Client: The target is an Hsp20/alpha crystallin family protein from Halobacteria.

Target sequence: MFDARFDDDEFVVTADVPGTSKDDLSIGIDPKTNDLVIGKNGTVLERVSLPWQSPEATRVWFNNGVLEVRVRPADP

Starting nanobody, numbered sequentially: QVQLVESGGGLVRTGGSLRLSCAASGSINDYYDIKWYRQAPGLQREWIATIFGTGAALYASSVEGRFTGSRENEETVYLYLNNLEPEDTAVYYCEVLNLETFVSYWGQGTQVTVSS

Backbone model:
């Protein structure tokens, strides 16, 4: 389960990833679909469509099974 | 298929700094994560950092504030080791994980030795 919102110039994705530790996390952007992909050791947990082409994550925060990813447009 | 080479290890005094690199023979774009591990003699391999395909990073508490990872480009990732202590002595490995296939690749390791 995830929630997505805008906060200023950033798109903020918050996901619950129970039973996941920091070393198990995988986060990437699929260049074919422009989705944020959140995974755990070989399993995709969430895919989130991003509002910009070539986006850039500015911060990742993880605590107690809650993941926050902040994304903004890359400066061409 | 991706091949990895770690480099930049060496002998440093306590308080010193090193820059390790993880260089790939193929492209490691935004769909690859880079994970750093270390293994001291007689101990289990320890995860220390992940530099995500997006460039953001997470660190183990044992190195947070002292180590910093960054992606240089689609082929190279750096790990900056600062304020090194003898307990940081280990062979450092990088692992590259493809998020589409979940196939991972490992390097041979680079030795870091911190003297008192």
């Amino acid at each position: 389960m995830f929630d997505a919102r805008f906060d200023d110039d950033e798109f903020v994705v918050t996901a619950d990833v129970p039973g996941t530790s920091k070393d198990d996390l995988s986060i990437g952007i699929d260049p074919k679909t422009n989705d944020l992909v959140i995974g755990k050791n070989g399993t995709v947990l969430e895919r989130v469509s991003l509002p910009w082409q070539s986006p850039e994550a500015t911060r990742v925060w993880f605590n107690n099974g809650v993941l926050e990813v902040r994304v903004r447009p890359a400066d061409p | 298929q991706v091949q990895l080479v770690e480099s930049g290890g060496g002998l440093v005094r306590t308080g010193g700094s090193l820059r390790l690199s993880c260089a790939a023979s193929g492209s490691i774009n935004d769909y690859y994560d880079i994970k750093w591990y270390r293994q001291a003699p007689g101990l289990q391999r320890e995860w220390i950092a992940t530099i995500f395909g997006t460039g953001a990073a997470l660190y183990a508490s044992s190195v947070e504030g002292r180590f910093t990872g960054s992606r240089e480009n689609e082929e190279t990732v750096y790990l900056y080791l600062n304020n090194l202590e003898p307990e940081d002595t280990a062979v450092y490995y990088c692992e590259v994980l493809n998020l589409e296939t979940f196939v991972s690749y490992w390097g041979q390791g680079t030795q870091v030795t911190v003297s008192s």

Consultant: All the structures and binding effects here come from computation, not measurement.

Client: What does mutating the binder's phenylalanine 52 to arginine do?

Consultant: Computed binding goes down sharply. Phe52, in CDR2, rests against the target's Leu25, Ser26, Ile27 and Val60. The arginine design has no reliable pose, but a charge probably suits this largely hydrophobic patch poorly.

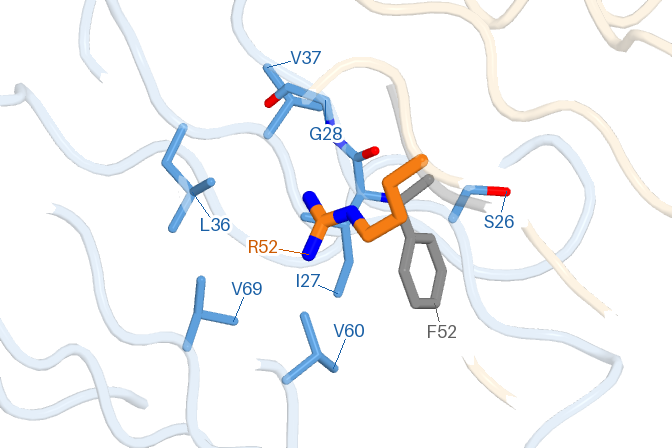
Phenylalanine 52 (gray) to arginine (orange), overlaid on the baseline pose, with target residues including Ile27 and Val60 in blue. In every panel, a dashed line is a polar contact in that particular model; the text follows the consensus of the predictions, so the two can differ.

Client: What about tyrosine 31 to serine together with leucine 58 to phenylalanine?

Consultant: Predicted affinity decreases. In CDR1, Tyr31 contacts the target's Ile29, Asp30, Pro31 and Val37 and hydrogen-bonds to its Arg47. In CDR2, Leu58 meets the target's Lys22 and Val60. The new pose is uncertain, and neither mutation can be blamed alone.

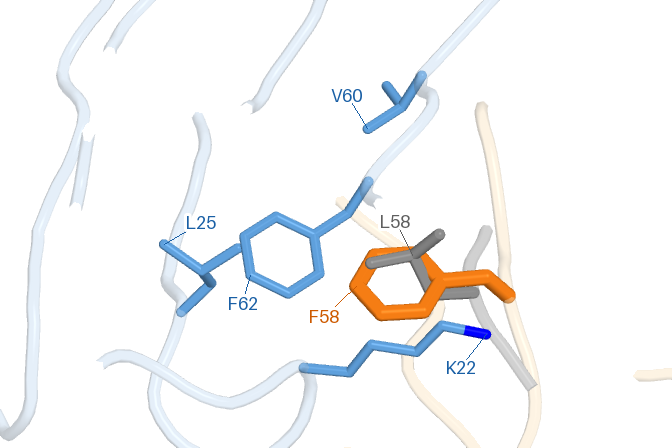
Leucine 58 to phenylalanine, near target Lys22, Val60 and Phe62.

Client: And glycine 53 to isoleucine?

Consultant: The modelled interface deteriorates. Gly53 in CDR2 forms a backbone hydrogen bond with target Ile27. No dependable pose emerges, but a branched side chain may obstruct that close approach.

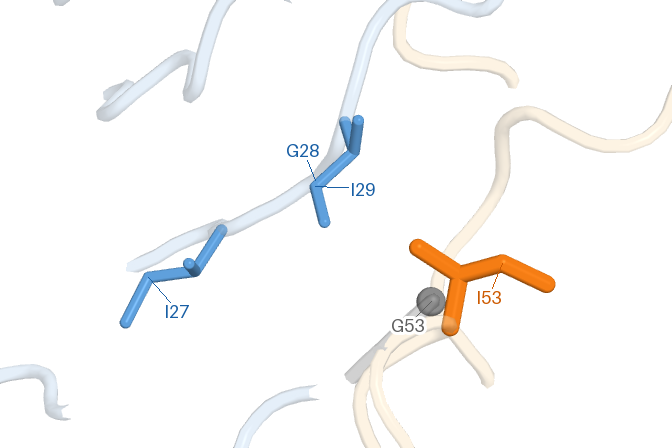
Glycine 53 to isoleucine, beside target Ile27, Gly28 and Ile29.

Client: Glycine 53 to arginine?

Consultant: This design is also predicted to bind more weakly, with its placement unresolved. Since hydrophobic and charged replacements both lose, the position probably needs glycine's small size or backbone freedom.

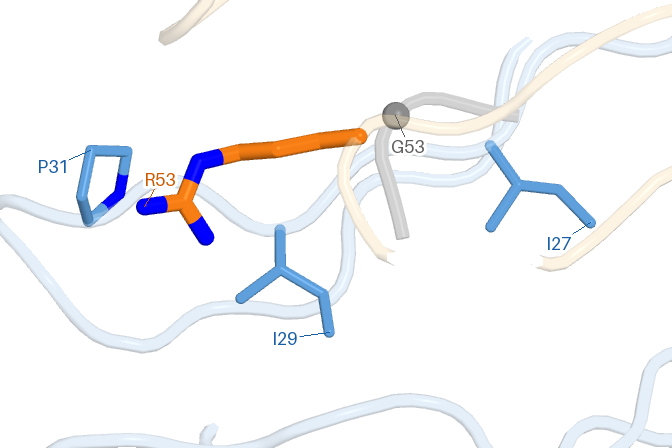
Glycine 53 to arginine, with target Ile27, Ile29 and Pro31.

Client: How does leucine 99 to asparagine fare?

Consultant: Computed binding goes down. Leu99 in CDR3 lies against target Ile27. A polar amide plausibly replaces that hydrophobic contact poorly, though there is no trustworthy pose to show it.

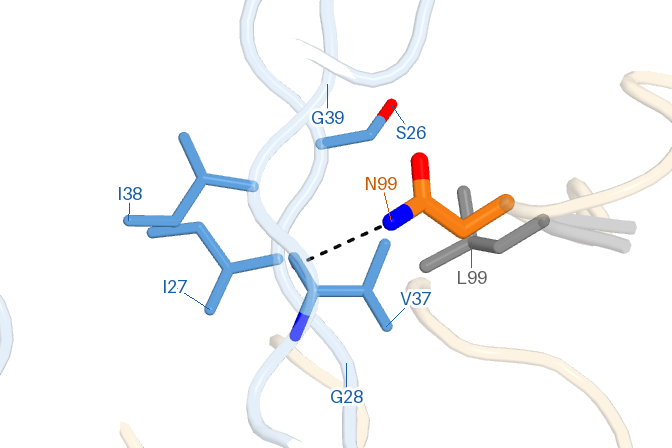
Leucine 99 to asparagine, near target Ser26, Ile27 and Val37.

Client: What happens with isoleucine 34 to threonine?

Consultant: Predicted affinity increases, and this design becomes the baseline. Neither residue at this CDR1 position keeps a consistent contact with the target, so the contacts don't explain the gain.

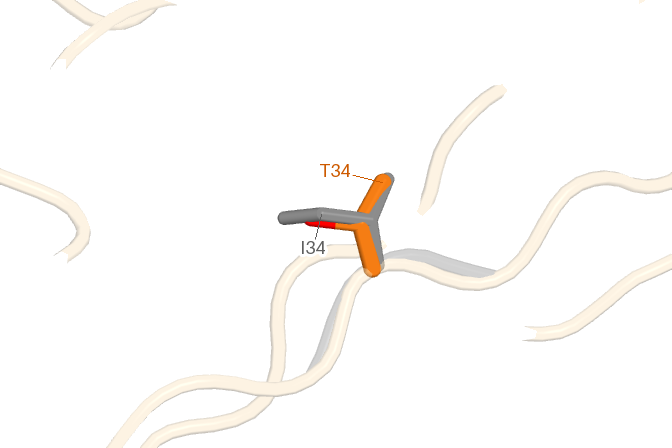
Isoleucine 34 to threonine, with no target residue close enough to draw.

Client: And leucine 97 to phenylalanine?

Consultant: The modelled interface deteriorates. Leu97 in CDR3 only grazes target Ser26, whereas the ring settles against it, and binder Asp33 gains a hydrogen bond to that serine. However, binder Phe52 loses target Leu25, and binder Thr54 loses target Gly28. The added bulk may disturb the fit of CDR2.

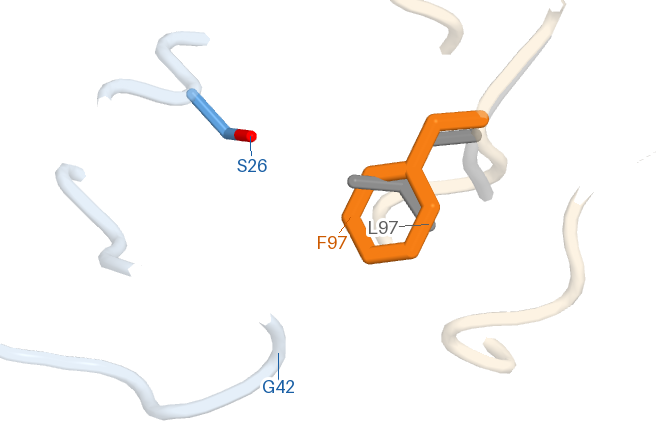
Leucine 97 to phenylalanine, beside target Ser26 and Gly42.

Client: What about tyrosine 31 to serine with threonine 54 to valine?

Consultant: The pair is predicted to bind more tightly and joins Thr34 in the baseline. Ser31 gives up the tyrosine's contacts with target Gly28 through Pro31. Val54 keeps threonine's contacts with target Gly28, Ile29 and Ala57, adding Ile27 and a backbone hydrogen bond to Ala57. Binder Glu100 trades its salt bridge to target Lys32 for contact with Pro31, while binder Phe52 and Leu58 lose target Leu25 and Lys22, respectively.

Replacing threonine's hydroxyl with a methyl plausibly suits these nonpolar neighbors, but neither mutation appears alone, so the credit stays with the pair.

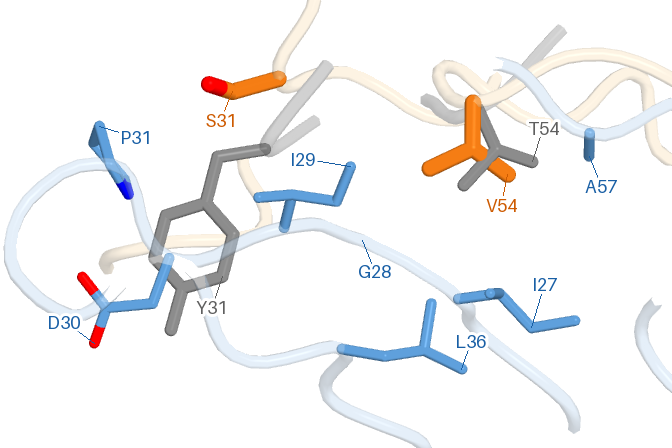
Tyrosine 31 to serine and threonine 54 to valine, with target Ile27 through Pro31 and Ala57.

Client: Phenylalanine 52 to glutamate?

Consultant: Predicted affinity decreases steeply, and the pose is uncertain. The baseline's ring covers target Ser26, Ile27 and Val60. Both charges fare badly here, suggesting that this patch needs a nonpolar partner.

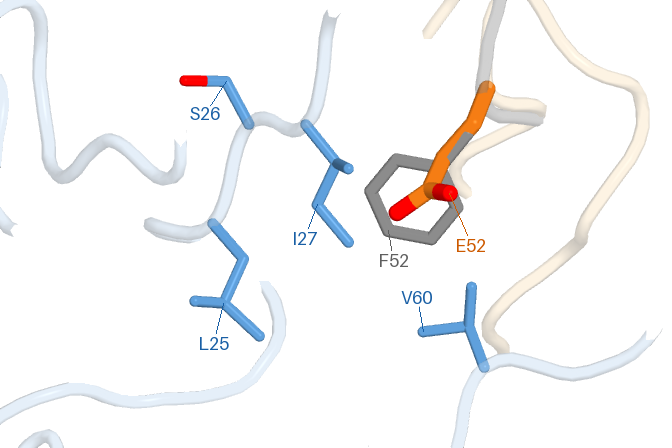
Phenylalanine 52 to glutamate, overlaid on the baseline pose near target Leu25, Ile27 and Val60.

Client: What does leucine 97 to arginine do?

Consultant: Computed binding is essentially unchanged, so Leu97 stays. Arginine brushes target Ser26, as leucine does, and also Asn41 and Gly42. Binder Asp30 and Ser31 gain hydrogen bonds to target Ile29, while binder Val54 loses target Ile27. These changes may offset each other.

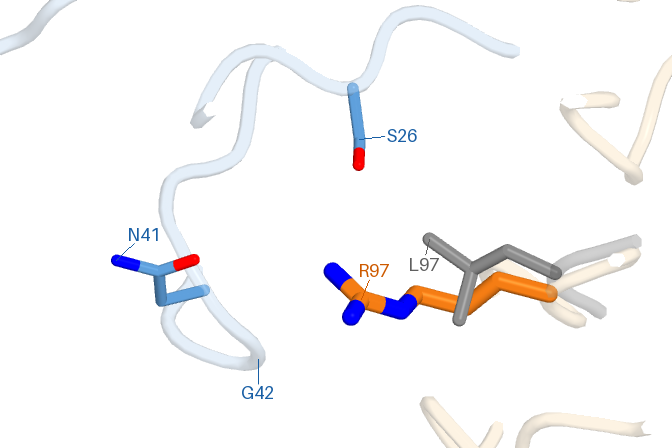
Leucine 97 to arginine, near target Ser26, Asn41 and Gly42.

Client: And leucine 58 to valine?

Consultant: The modelled interface deteriorates markedly. Leu58 sits against target Val60 and Phe62, while valine only skims Lys22 and Val60. Binder Val54 and Ala56 also lose target Ile27 and Arg59, respectively, and new contacts from binder Asp30 don't compensate. Valine is hydrophobic too, but seems too short.

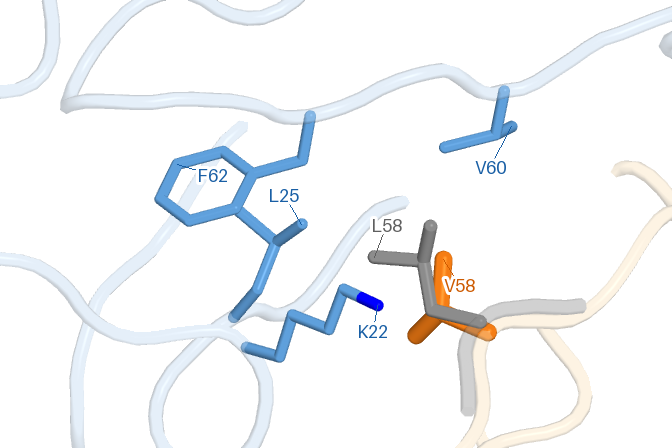
Leucine 58 to valine, with target Lys22, Val60 and Phe62.

Client: How about leucine 99 to serine?

Consultant: This design is predicted to bind much more weakly. Leu99 lightly touches target Ser26, Ile27 and Gly28; serine makes similarly faint contact with Gly28, Ile29 and Val37. The binder shifts, and its Glu100 loses target Pro31. Together with the asparagine result, this suggests that leucine's nonpolar bulk helps seat CDR3.

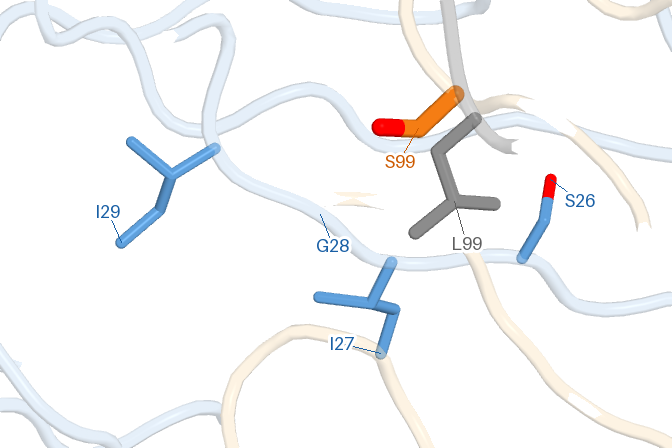
Leucine 99 to serine, beside target Ser26 through Ile29.

Client: What about the binder's aspartate 30 to serine?

Consultant: Computed binding goes up, and Ser30 enters the baseline. The aspartate, in CDR1, has no lasting target contact, whereas serine makes a backbone hydrogen bond with target Ile29. Binder Leu99 gains packing against target Ser26 as binder Asp33 loses it, and binder Val54 loses target Ile27. The backbone pairing may help, as may removing a negative charge near an acidic target.

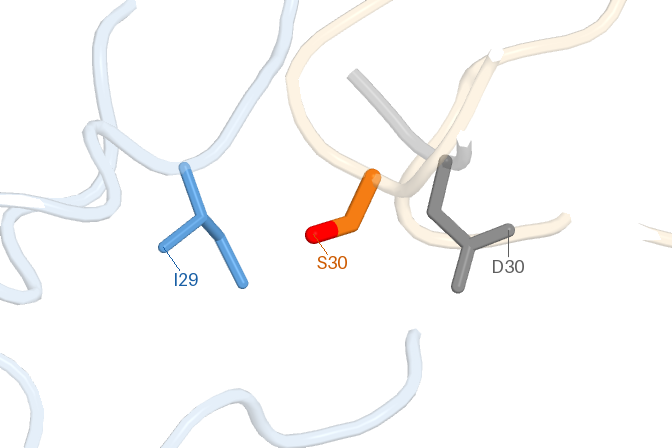
Aspartate 30 to serine, next to target Ile29.

Client: Glutamate 100 to phenylalanine?

Consultant: Predicted affinity decreases. Glu100 in CDR3 sits near the like charge of target Asp30, but contacts Pro31 and forms a salt bridge with Lys32. Phenylalanine instead lies on target Ile29, Asp30 and Val37. Binder Val54 regains target Ile27, while binder Phe102 loses target Val44. The salt bridge may be worth more than the new packing.

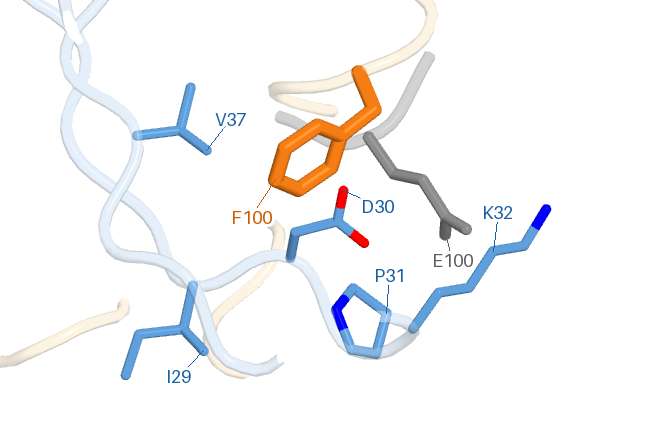
Glutamate 100 to phenylalanine, with target Asp30, Lys32 and Val37.

Client: And serine 31 to methionine?

Consultant: The modelled interface deteriorates. Ser31 scarcely reaches target Ile29 and Pro31, while methionine spreads over Gly28, Ile29, Asp30 and Val37. Other contacts appear too, but binder Leu99 loses target Gly28 and binder Glu100 loses target Pro31. Methionine may compete with CDR3 for the same surface.

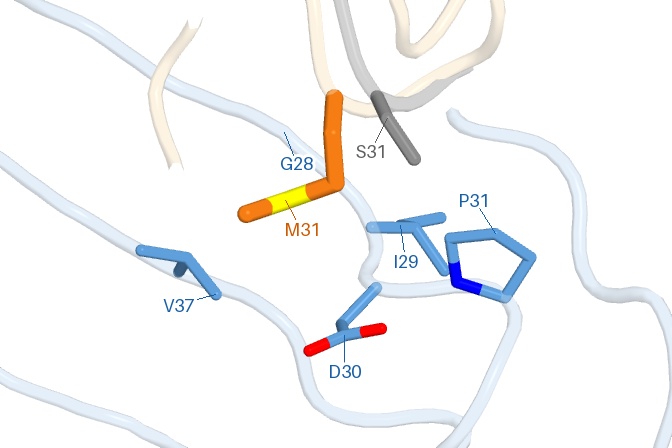
Serine 31 to methionine, near target Gly28 through Pro31 and Val37.

Client: What does threonine 50 to tyrosine do?

Consultant: Computed binding goes down a long way. Thr50 in CDR2 makes only glancing contact with target Leu25. The tyrosine design cannot be placed reliably; there may be too little room for its ring.

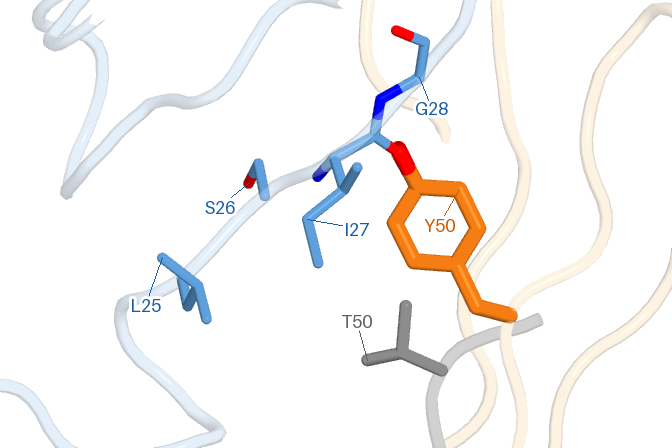
Threonine 50 to tyrosine, beside target Leu25 through Gly28.

Client: Which design is best overall?

Consultant: The one combining aspartate 30 to serine, tyrosine 31 to serine, isoleucine 34 to threonine and threonine 54 to valine. It is predicted to bind far more tightly than the start, with a confidently modelled interface.

Its sequence: QVQLVESGGGLVRTGGSLRLSCAASGSINSSYDTKWYRQAPGLQREWIATIFGVGAALYASSVEGRFTGSRENEETVYLYLNNLEPEDTAVYYCEVLNLETFVSYWGQGTQVTVSS

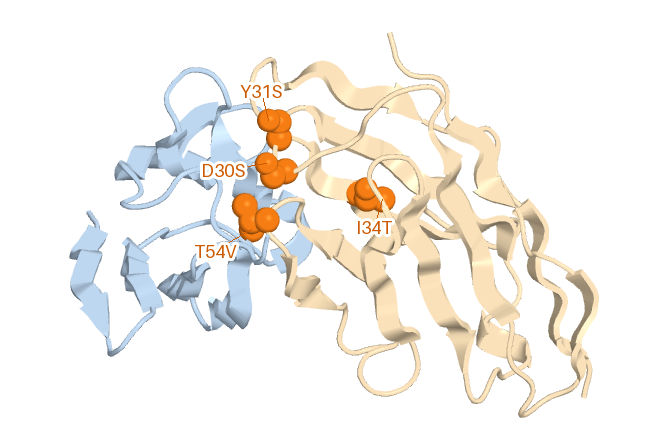
The final complex, with the target pale blue, the binder pale orange and the mutated side chains as orange spheres.

Client: So what does this target want from a binder?

Consultant: The predictions favor hydrophobic packing and hydrogen bonds to the target's backbone, centered on its strand residues Leu25 to Ile29 and Ala57 to Val60. The binder supplies an aromatic ring at 52, leucine's reach at 58 and 99, and Val54, favored together with Ser31. Its Ser30, Asp33, Lys35 and Val54 bond to the target's backbone, and its Glu100 pairs with target Lys32. Binder Trp47, Ala56 and Phe102 add packing, though alternatives there are untested.

The predictions also favor keeping binder Gly53 and threonines at 34 and 50. They argue against charge at 52, polar residues at 99, a shorter side chain at 58, methionine at 31, bulk at 50 or 53, and phenylalanine at 97 or 100. Extra contacts alone do not ensure higher predicted affinity.